# A nanobody against the mixed surface of HypC

The site considered here, on the hydrogenase assembly protein HypC, posed a problem of mixed chemistry. Aliphatic side chains on its strands and loops lay close to glutamates, so a binder had to cover nonpolar surface while accommodating negative charge. The binder was a 120-residue nanobody, and a script chose its mutations, each mutant being made from the best design so far. All structures and outcomes were computed rather than measured in an assay.

Target sequence: MCLAIVGKVIKLNETHNTAIIDIHGVRREISVALLGQVNVGDYVLVHAGFAIEKIDLKEAEETVKMWEEQLNDASRG

Starting nanobody: QVQLQESGGGLVQPGGSLRLSCAASGLTGRVLKSSWYRQAPGKERELVATTYSRTGITQYADSVKGRFTISRDNAKNTVSLQMNSLKPEDTAVYYCNLLIRRGLMMGEYWGQGTQVTVSS

Predicted structure:
Amino acid sequence: MCLAIVGKVIKLNETHNTAIIDIHGVRREISVALLGQVNVGDYVLVHAGFAIEKIDLKEAEETVKMWEEQLNDASRG
Amino acid sequence: QVQLQESGGGLVQPGGSLRLSCAASGLTGRVLKSSWYRQAPGKERELVATTYSRTGITQYADSVKGRFTISRDNAKNTVSLQMNSLKPEDTAVYYCNLLIRRGLMMGEYWGQGTQVTVSS
């Protein structure tokens, strides 16, 4: 198992049922067709080009912290 | 460890039906997405059907729409594929695929596959 990919919804494209999602500072267009209602500011789990589940702020912050710890560990010599 | 085992494959005549099942053992999380893939000899593995656990939304390959139905049994923790009106072109090894979440971790798991043969 790997650490889940979490992103923050920045902008919605309701015509194409997609959103611009910020994943660790990188913005990507992701389908939100699998979710019911999605709002700017929501945090979502991303897999294979889709937002598959909304998650709460606490889970999002924990996941981002764990990603940051992994990146810092990988960059240390 | 999570392990997946498919069952229900076999030999069937064109126009017949089969029901595939996928049982998960060692499951320590929540299934987010369940899928069936197939691979015919000499071809790439292709997606057949997907279901999403929270919404119940399903998606099907065009070649199987109206003939195949994916379903999930929460009580038995199994996912199934009902295959009706089978054609020789459906002959393949069928694989179960689960996306599982445990806390902040996600993992994708594959079964060993089950052979489906539709004789002309």
């Amino acid at each position: 198992m790997c650490l889940a990919i979490v992103g923050k919804v920045i902008k919605l494209n309701e015509t194409h049922n997609t959103a611009i999602i910020d994943i660790h500072g990188v913005r990507r267009e992701i389908s939100v067709a699998l979710l019911g209602q999605v709002n700017v500011g929501d945090y979502v789990l991303v897999h294979a080009g889709f937002a598959i589940e909304k998650i709460d702020l606490k889970e999002a912050e924990e996941t981002v912290k764990m990603w940051e710890e992994q990146l810092n560990d990988a960059s240390r010599g | 460890q999570v392990q997946l085992q498919e069952s229900g494959g076999g030999l069937v005549q064109p126009g017949g039906s089969l029901r595939l099942s996928c049982a998960a053992s060692g499951l320590t999380g929540r299934v987010l997405k369940s899928s069936w893939y197939r691979q015919a000899p000499g071809k790439e593995r292709e997606l057949v059907a997907t279901t999403y656990s929270r919404t119940g939304i399903t998606q099907y390959a065009d070649s199987v729409k109206g003939r195949f139905t994916i379903s999930r049994d929460n009580a038995k923790n199994t996912v199934s594929l009902q295959m009706n009106s089978l054609k020789p072109e459906d002959t393949a090894v069928y694989y179960c695929n689960l996306l599982i979440r445990r806390g902040l971790m996600m993992g994708e798991y594959w079964g060993q596959g089950t052979q489906v043969t539709v004789s002309s």

Residues are numbered sequentially along each chain, not by an antibody scheme. At the start, the binder's CDR3 lay along the target's N-terminus, with L104 and M106 forming main-chain hydrogen bonds to target A4 and C2. The binder's R30, R54 and R101 formed salt bridges with target E53, and R101 also reached E59. In CDR1, L32 rested on target I52, while Y52 and I57 of CDR2 covered target L34.

## The target's N-terminus and nonpolar side chains

M106T, in CDR3, rendered the binder neither more nor less potent in predicted binding, and was not kept. Like methionine, threonine touched target A4 and preserved the main-chain hydrogen bond to C2, while contact with target L45 passed from the binder's R101 to its L32. A bond between backbones needs no particular side chain, which probably explained the tolerance.

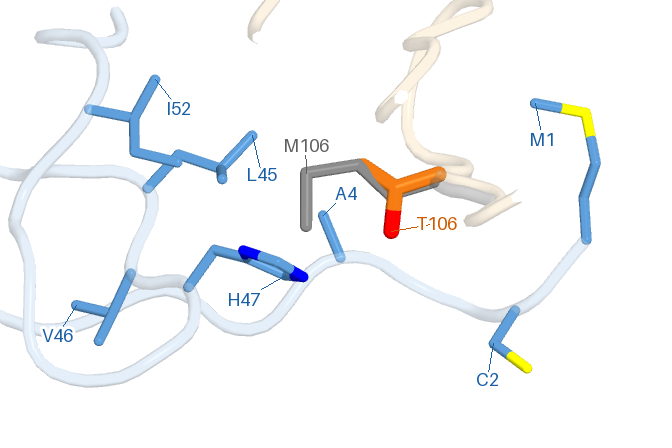
M106T near target M1, C2, A4, L45, H47 and I52, with the old side chain in gray, the new one in orange and target residues in blue, as in every close-up. Dashes in these pictures mark polar contacts in a single prediction; only those that persist from model to model count as bonds in the text.

Predicted binding by the T50I mutant resembled that of the best design so far, which remained the starting sequence. Neither residue at this CDR2 position touched the target consistently, so the added hydrophobicity apparently had nothing to act on. The binder's Y52 gained a contact with target I52, to no evident benefit.

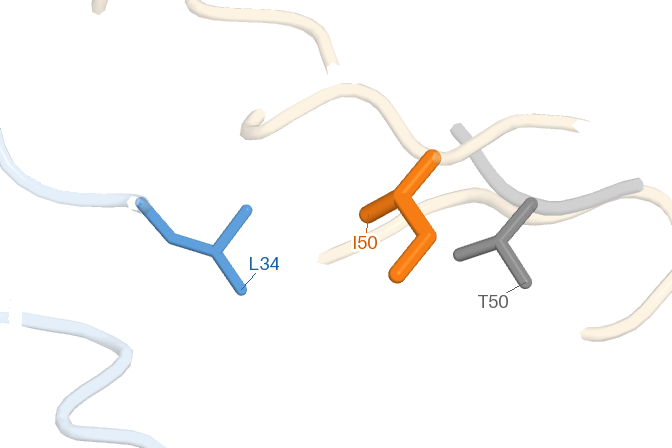
The binder's T50I mutation beside target L34.

With L32E, in CDR1, computed affinity diminished sharply, and the mutant was discarded. Leucine had rested on target I52, whereas the glutamate mutant could not be placed reliably on the target. A carboxylate here would probably have to shed water against a nonpolar side chain while approaching the like charge of target E53.

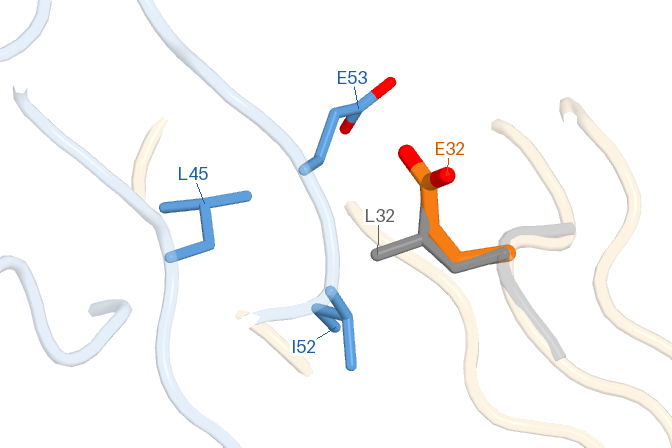
L32E, superimposed on the earlier design's pose, with target L45, I52 and E53.

Incorporating Y52D in CDR2 boosted predicted affinity, and this mutant became the best design so far. Aspartate still touched target L34, as tyrosine had, but its neighbours engaged more closely. The binder's T50 reached target L34, T55 hydrogen-bonded to the L34 backbone, and K33 met target I52, although L104 lost target T63. Since aspartate is a poor partner for leucine, the gain more plausibly came from removing a bulky ring and letting the loop settle.

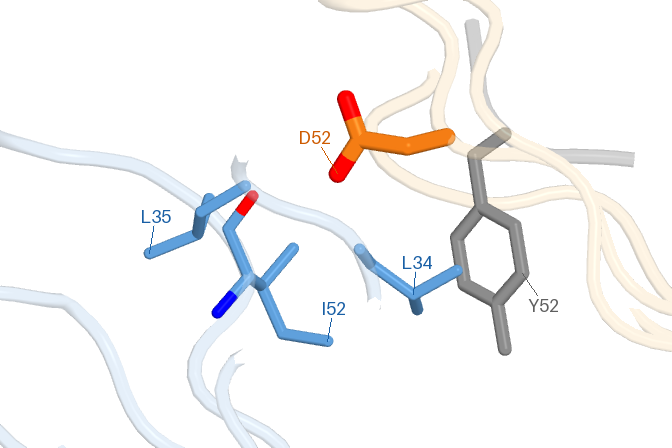
The binder's Y52D mutation with target L34, L35 and I52.

Modelled affinity after M106T, tried again on this new background, was essentially unchanged, and methionine stayed. Threonine retained the main-chain bond to target C2 and the contact with A4, but lacked methionine's reach to target L45. That extra contact seemed to be worth little.

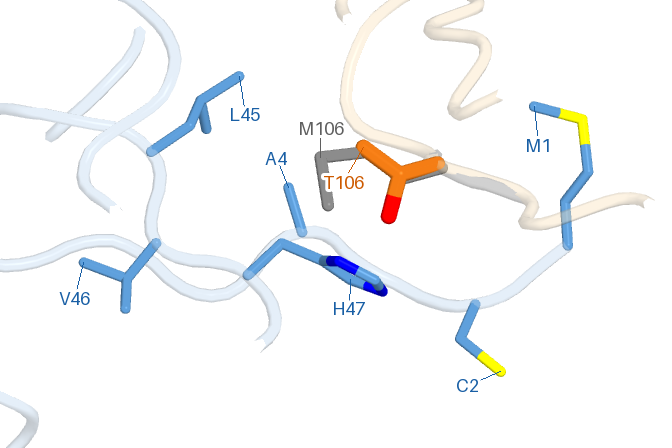
M106T on the Y52D background, with target M1, C2, A4, L45, V46 and H47.

## The surface around target I52 and E53

The R101Y change in CDR3 seemed to hurt predicted binding severely, and was dropped. Arginine had lain against target L45 and paired with both E53 and E59; with tyrosine, no dependable complex emerged. An aromatic ring could in principle cover a leucine, but it offered no positive charge to the glutamates.

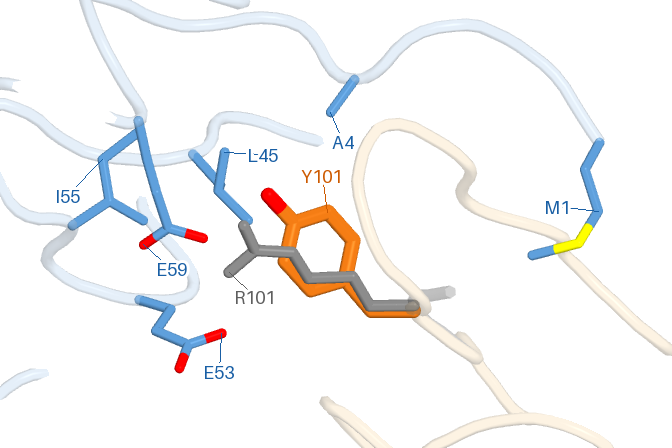
R101Y, overlaid on the earlier design's pose, among target L45, E53, I55 and E59.

L32H rendered the binder far less potent in predicted binding, so leucine remained. The CDR1 contact with target I52 gave way to an uncertain binding mode, as it had with glutamate. Histidine is usually uncharged, so repulsion could not account for both results. A simpler inference was that polar side chains were unsuited to this nonpolar spot.

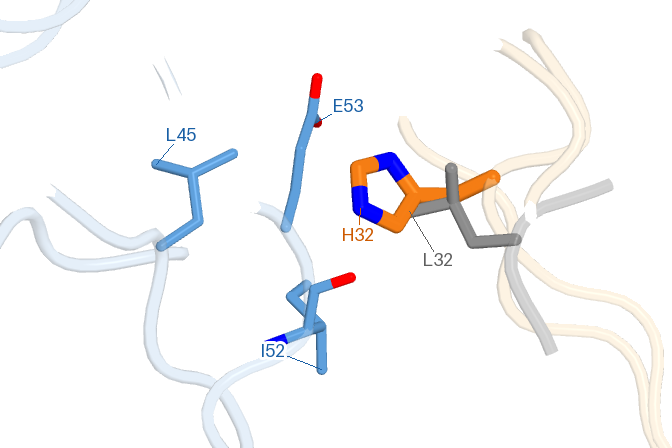
The binder's L32H mutation beside target L45, I52 and E53.

Predicted binding by the R101L mutant trailed far behind that of the best design so far, and it too was set aside. Leucine might have replaced arginine's nonpolar contact with target L45, but could not form the salt bridges to E53 and E59, and the placement of the binder was again unresolved. Together with tyrosine, it suggested that this position needed arginine's charge, and perhaps its reach.

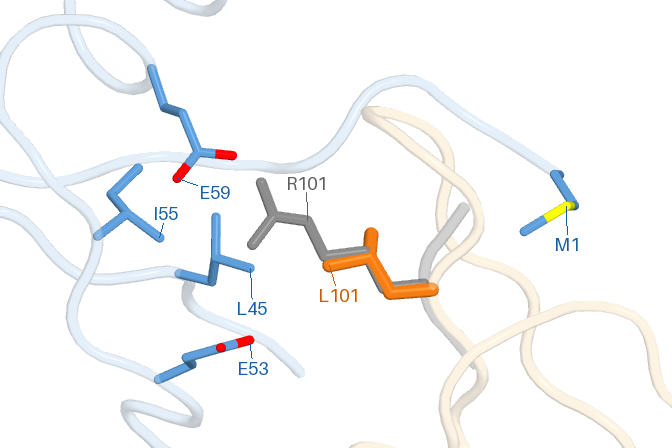
R101L, superimposed on the earlier design's pose, with target M1, L45, E53, I55 and E59.

With L32V, computed affinity improved, and the mutation was carried forward. Valine only grazed target I52 and E53, where leucine had sat firmly on I52. Elsewhere, the binder's I57 gained target L35 and M106 gained target I52. A smaller side chain that was still nonpolar may have let the surrounding loops approach, without the burial cost of glutamate or histidine.

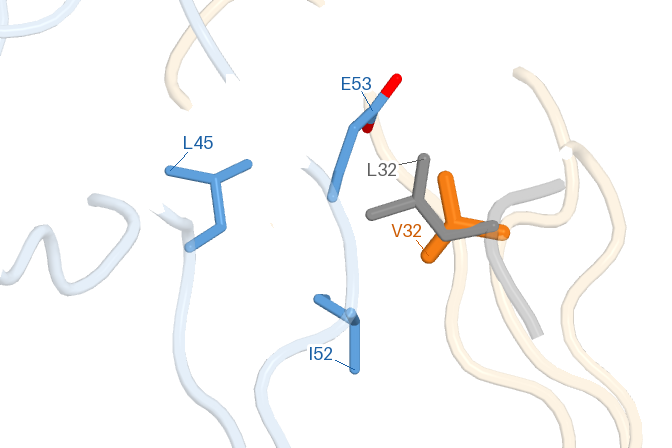
The binder's L32V mutation with target L45, I52 and E53.

## The surface between target L34 and I52

Incorporating K33R in CDR1 raised predicted affinity again, giving a new best design so far. Arginine kept lysine's contacts with target L34 and I52, and added hydrogen bonds to the backbone of target A51 and I52. The binder's V32 closed onto target I52, I100 reached target M1, and R54 exchanged its salt bridge with target E53 for a hydrogen bond to the L35 backbone, while I57 lost L35. The guanidinium group, well suited to exposed carbonyls, may have contributed, although the wider rearrangement could have mattered as much.

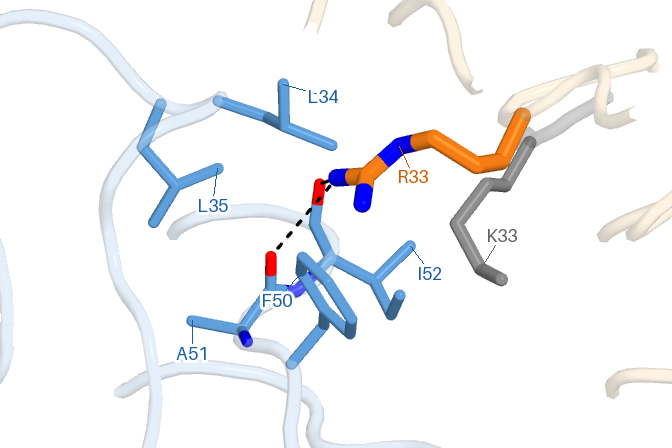
The binder's K33R mutation among target L34, L35, F50, A51 and I52.

Modelled affinity after R33Y+T58D was greatly reduced, and neither mutation was kept. Tyrosine still touched target L34 and I52 and hydrogen-bonded to their backbones, while aspartate in CDR2 lost threonine's marginal contact with L34. The binder's V32 and T50 came away from target I52 and L34, respectively. R54 returned from the target's L35 backbone to E53, and Q59 bonded to the backbone of target A33. A rigid ring may have displaced its neighbours, or the new charge may have disturbed CDR2, but the pair did not separate these possibilities.

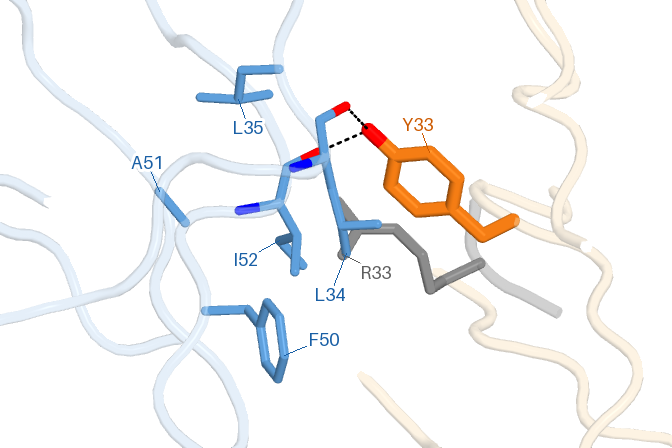
The R33Y mutation of the double mutant, with target L34, L35, F50, A51 and I52.

The I57Y change in CDR2 seemed to do little to predicted binding, and isoleucine was retained. Tyrosine covered target L34 and extended to G36, but the binder's T50 lost L34 and M106 lost target I52. The position evidently had room for a ring, with gains and losses perhaps cancelling.

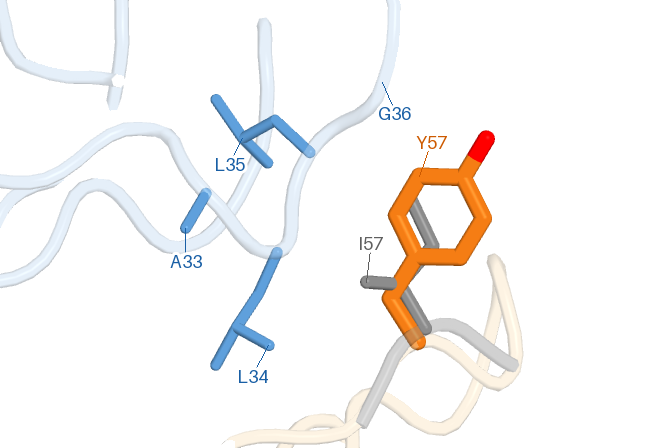
The binder's I57Y mutation beside target A33, L34, L35 and G36.

## The CDR loops around target M1 and L34

G107V, in CDR3, rendered the binder much less potent in predicted binding, and was rejected. Valine made fuller contact with target M1 than glycine had, and the binder's M106 gained target L45, but I100 lost M1 and E108 lost target H47. Glycine permits backbone angles that a branched residue resists, so valine may have distorted the loop or crowded its neighbours.

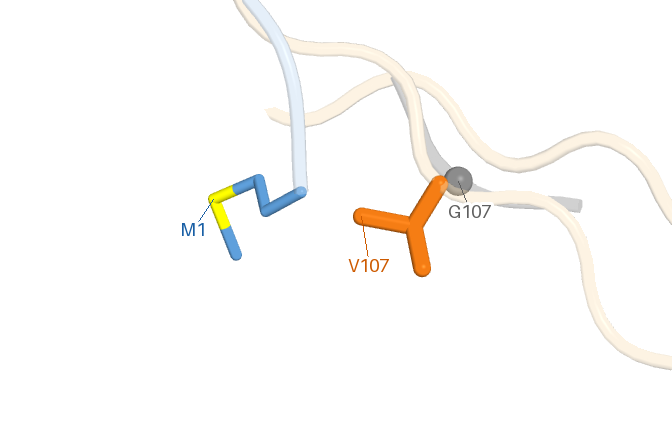
The binder's G107V mutation beside target M1.

Predicted binding by the T58L mutant trailed that of the best design so far, and threonine stayed. Both side chains lay at the very edge of target L34, and the only contact gained was between the binder's M106 and target L45. The contacts did not explain the loss.

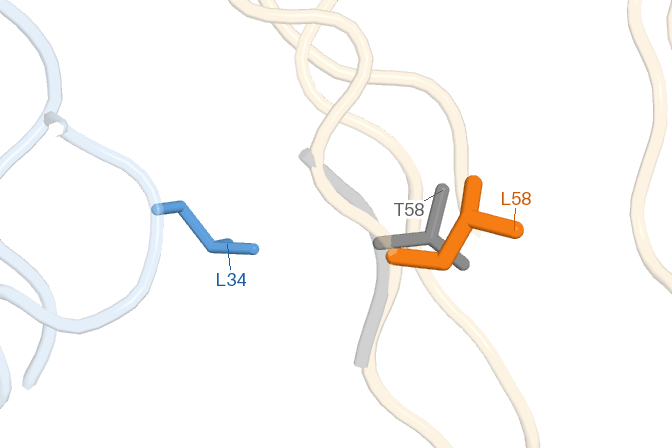
The binder's T58L mutation near target L34.

With R33A+M106T, computed affinity improved, and both mutations were adopted. Alanine touched only target I52, giving up arginine's backbone hydrogen bonds and its contact with L34. Threonine kept target C2 and A4 but lost I52. CDR2 engaged more broadly, with D52 on target L34, I57 on L35 and Q59 on the target's A33, although R54 lost its bond to the L35 backbone and R101 left target L45.

M106T had been neutral on earlier backgrounds, which pointed toward R33A, but alanine was never tested alone. Arginine's hydrogen bonds were in any case dispensable. They may have been an advantage over lysine, yet less valuable than the room left by a small residue.

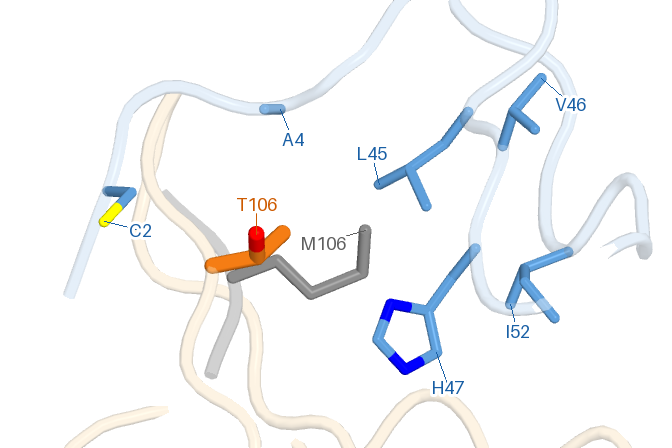
The M106T mutation of the double mutant, with target C2, A4, L45, V46, H47 and I52.

## CDR2 against the target's L34 loop

Incorporating D52F reduced predicted affinity substantially, so aspartate was kept. Phenylalanine also touched target L34, and the binder's V32 and R101 gained target E53 and L45, respectively. However, the binder's A33 lost target I52, T50 lost target L34, and framework residue L47 lost target F50. As with the original tyrosine, a ring here appeared to hold neighbouring residues away from the surface.

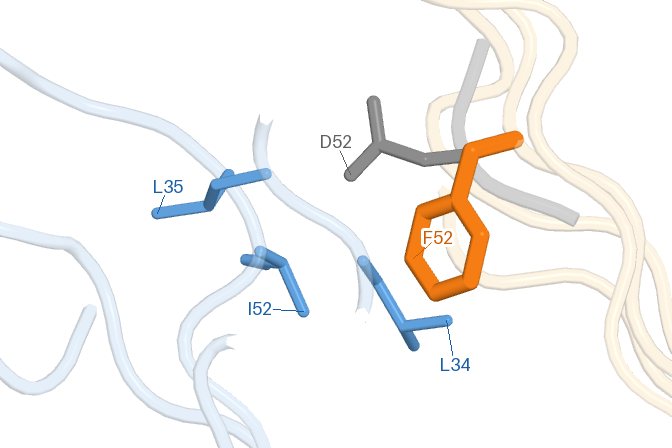
The binder's D52F mutation with target L34, L35 and I52.

Modelled affinity after T55N fell sharply, and the mutant was not pursued. Threonine had hydrogen-bonded to the backbone of target L34 while touching L35. Asparagine merely brushed target G36, and the binder's D52 also lost L34. Although polar, the longer amide apparently could not reproduce threonine's compact pairing of a hydroxyl with a methyl group.

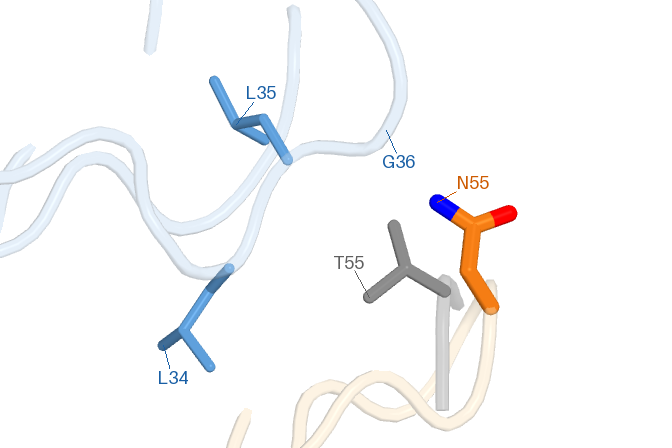
The binder's T55N mutation beside target L34, L35 and G36.

## What the predictions favored

The best design overall carried L32V+K33A+Y52D+M106T. It was predicted to bind far better than the starting nanobody, with a confidently modelled interface.

Final nanobody: QVQLQESGGGLVQPGGSLRLSCAASGLTGRVVASSWYRQAPGKERELVATTDSRTGITQYADSVKGRFTISRDNAKNTVSLQMNSLKPEDTAVYYCNLLIRRGLMTGEYWGQGTQVTVSS

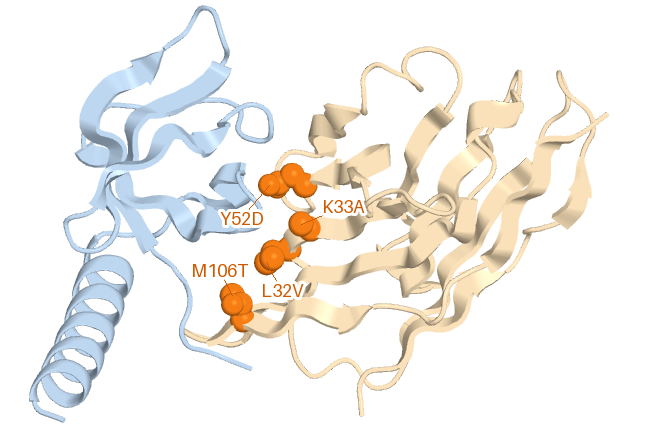
The final complex, with the target in pale blue, the binder in pale orange and side chains that differ from the start as orange spheres.

The predictions favored a binder whose CDR3 paired with the target's N-terminal backbone, through positions 104 and 106, with M105 covering target M1, C2 and L3. Either methionine or threonine served at 106, while glycine was preferred to valine at 107. The target's E53 and E59 called for a long, positively charged partner at 101, where tyrosine and leucine were both strongly disfavored. The binder's R30 and R54 also paired with E53, though neither was varied.

Around target L34, L35 and I52, the predictions favored close fit over bulk: a small nonpolar residue at binder position 32, alanine at 33 (tested only alongside T106), the short aspartate at 52, and threonine at 55 to meet the target's backbone. Position 57 accepted isoleucine or tyrosine, and added hydrophobicity brought nothing at 50 and a predicted loss at 58. The choices to avoid were polar or charged residues at 32, aromatic rings at 52, asparagine at 55, branching at 107 and loss of the charge at 101.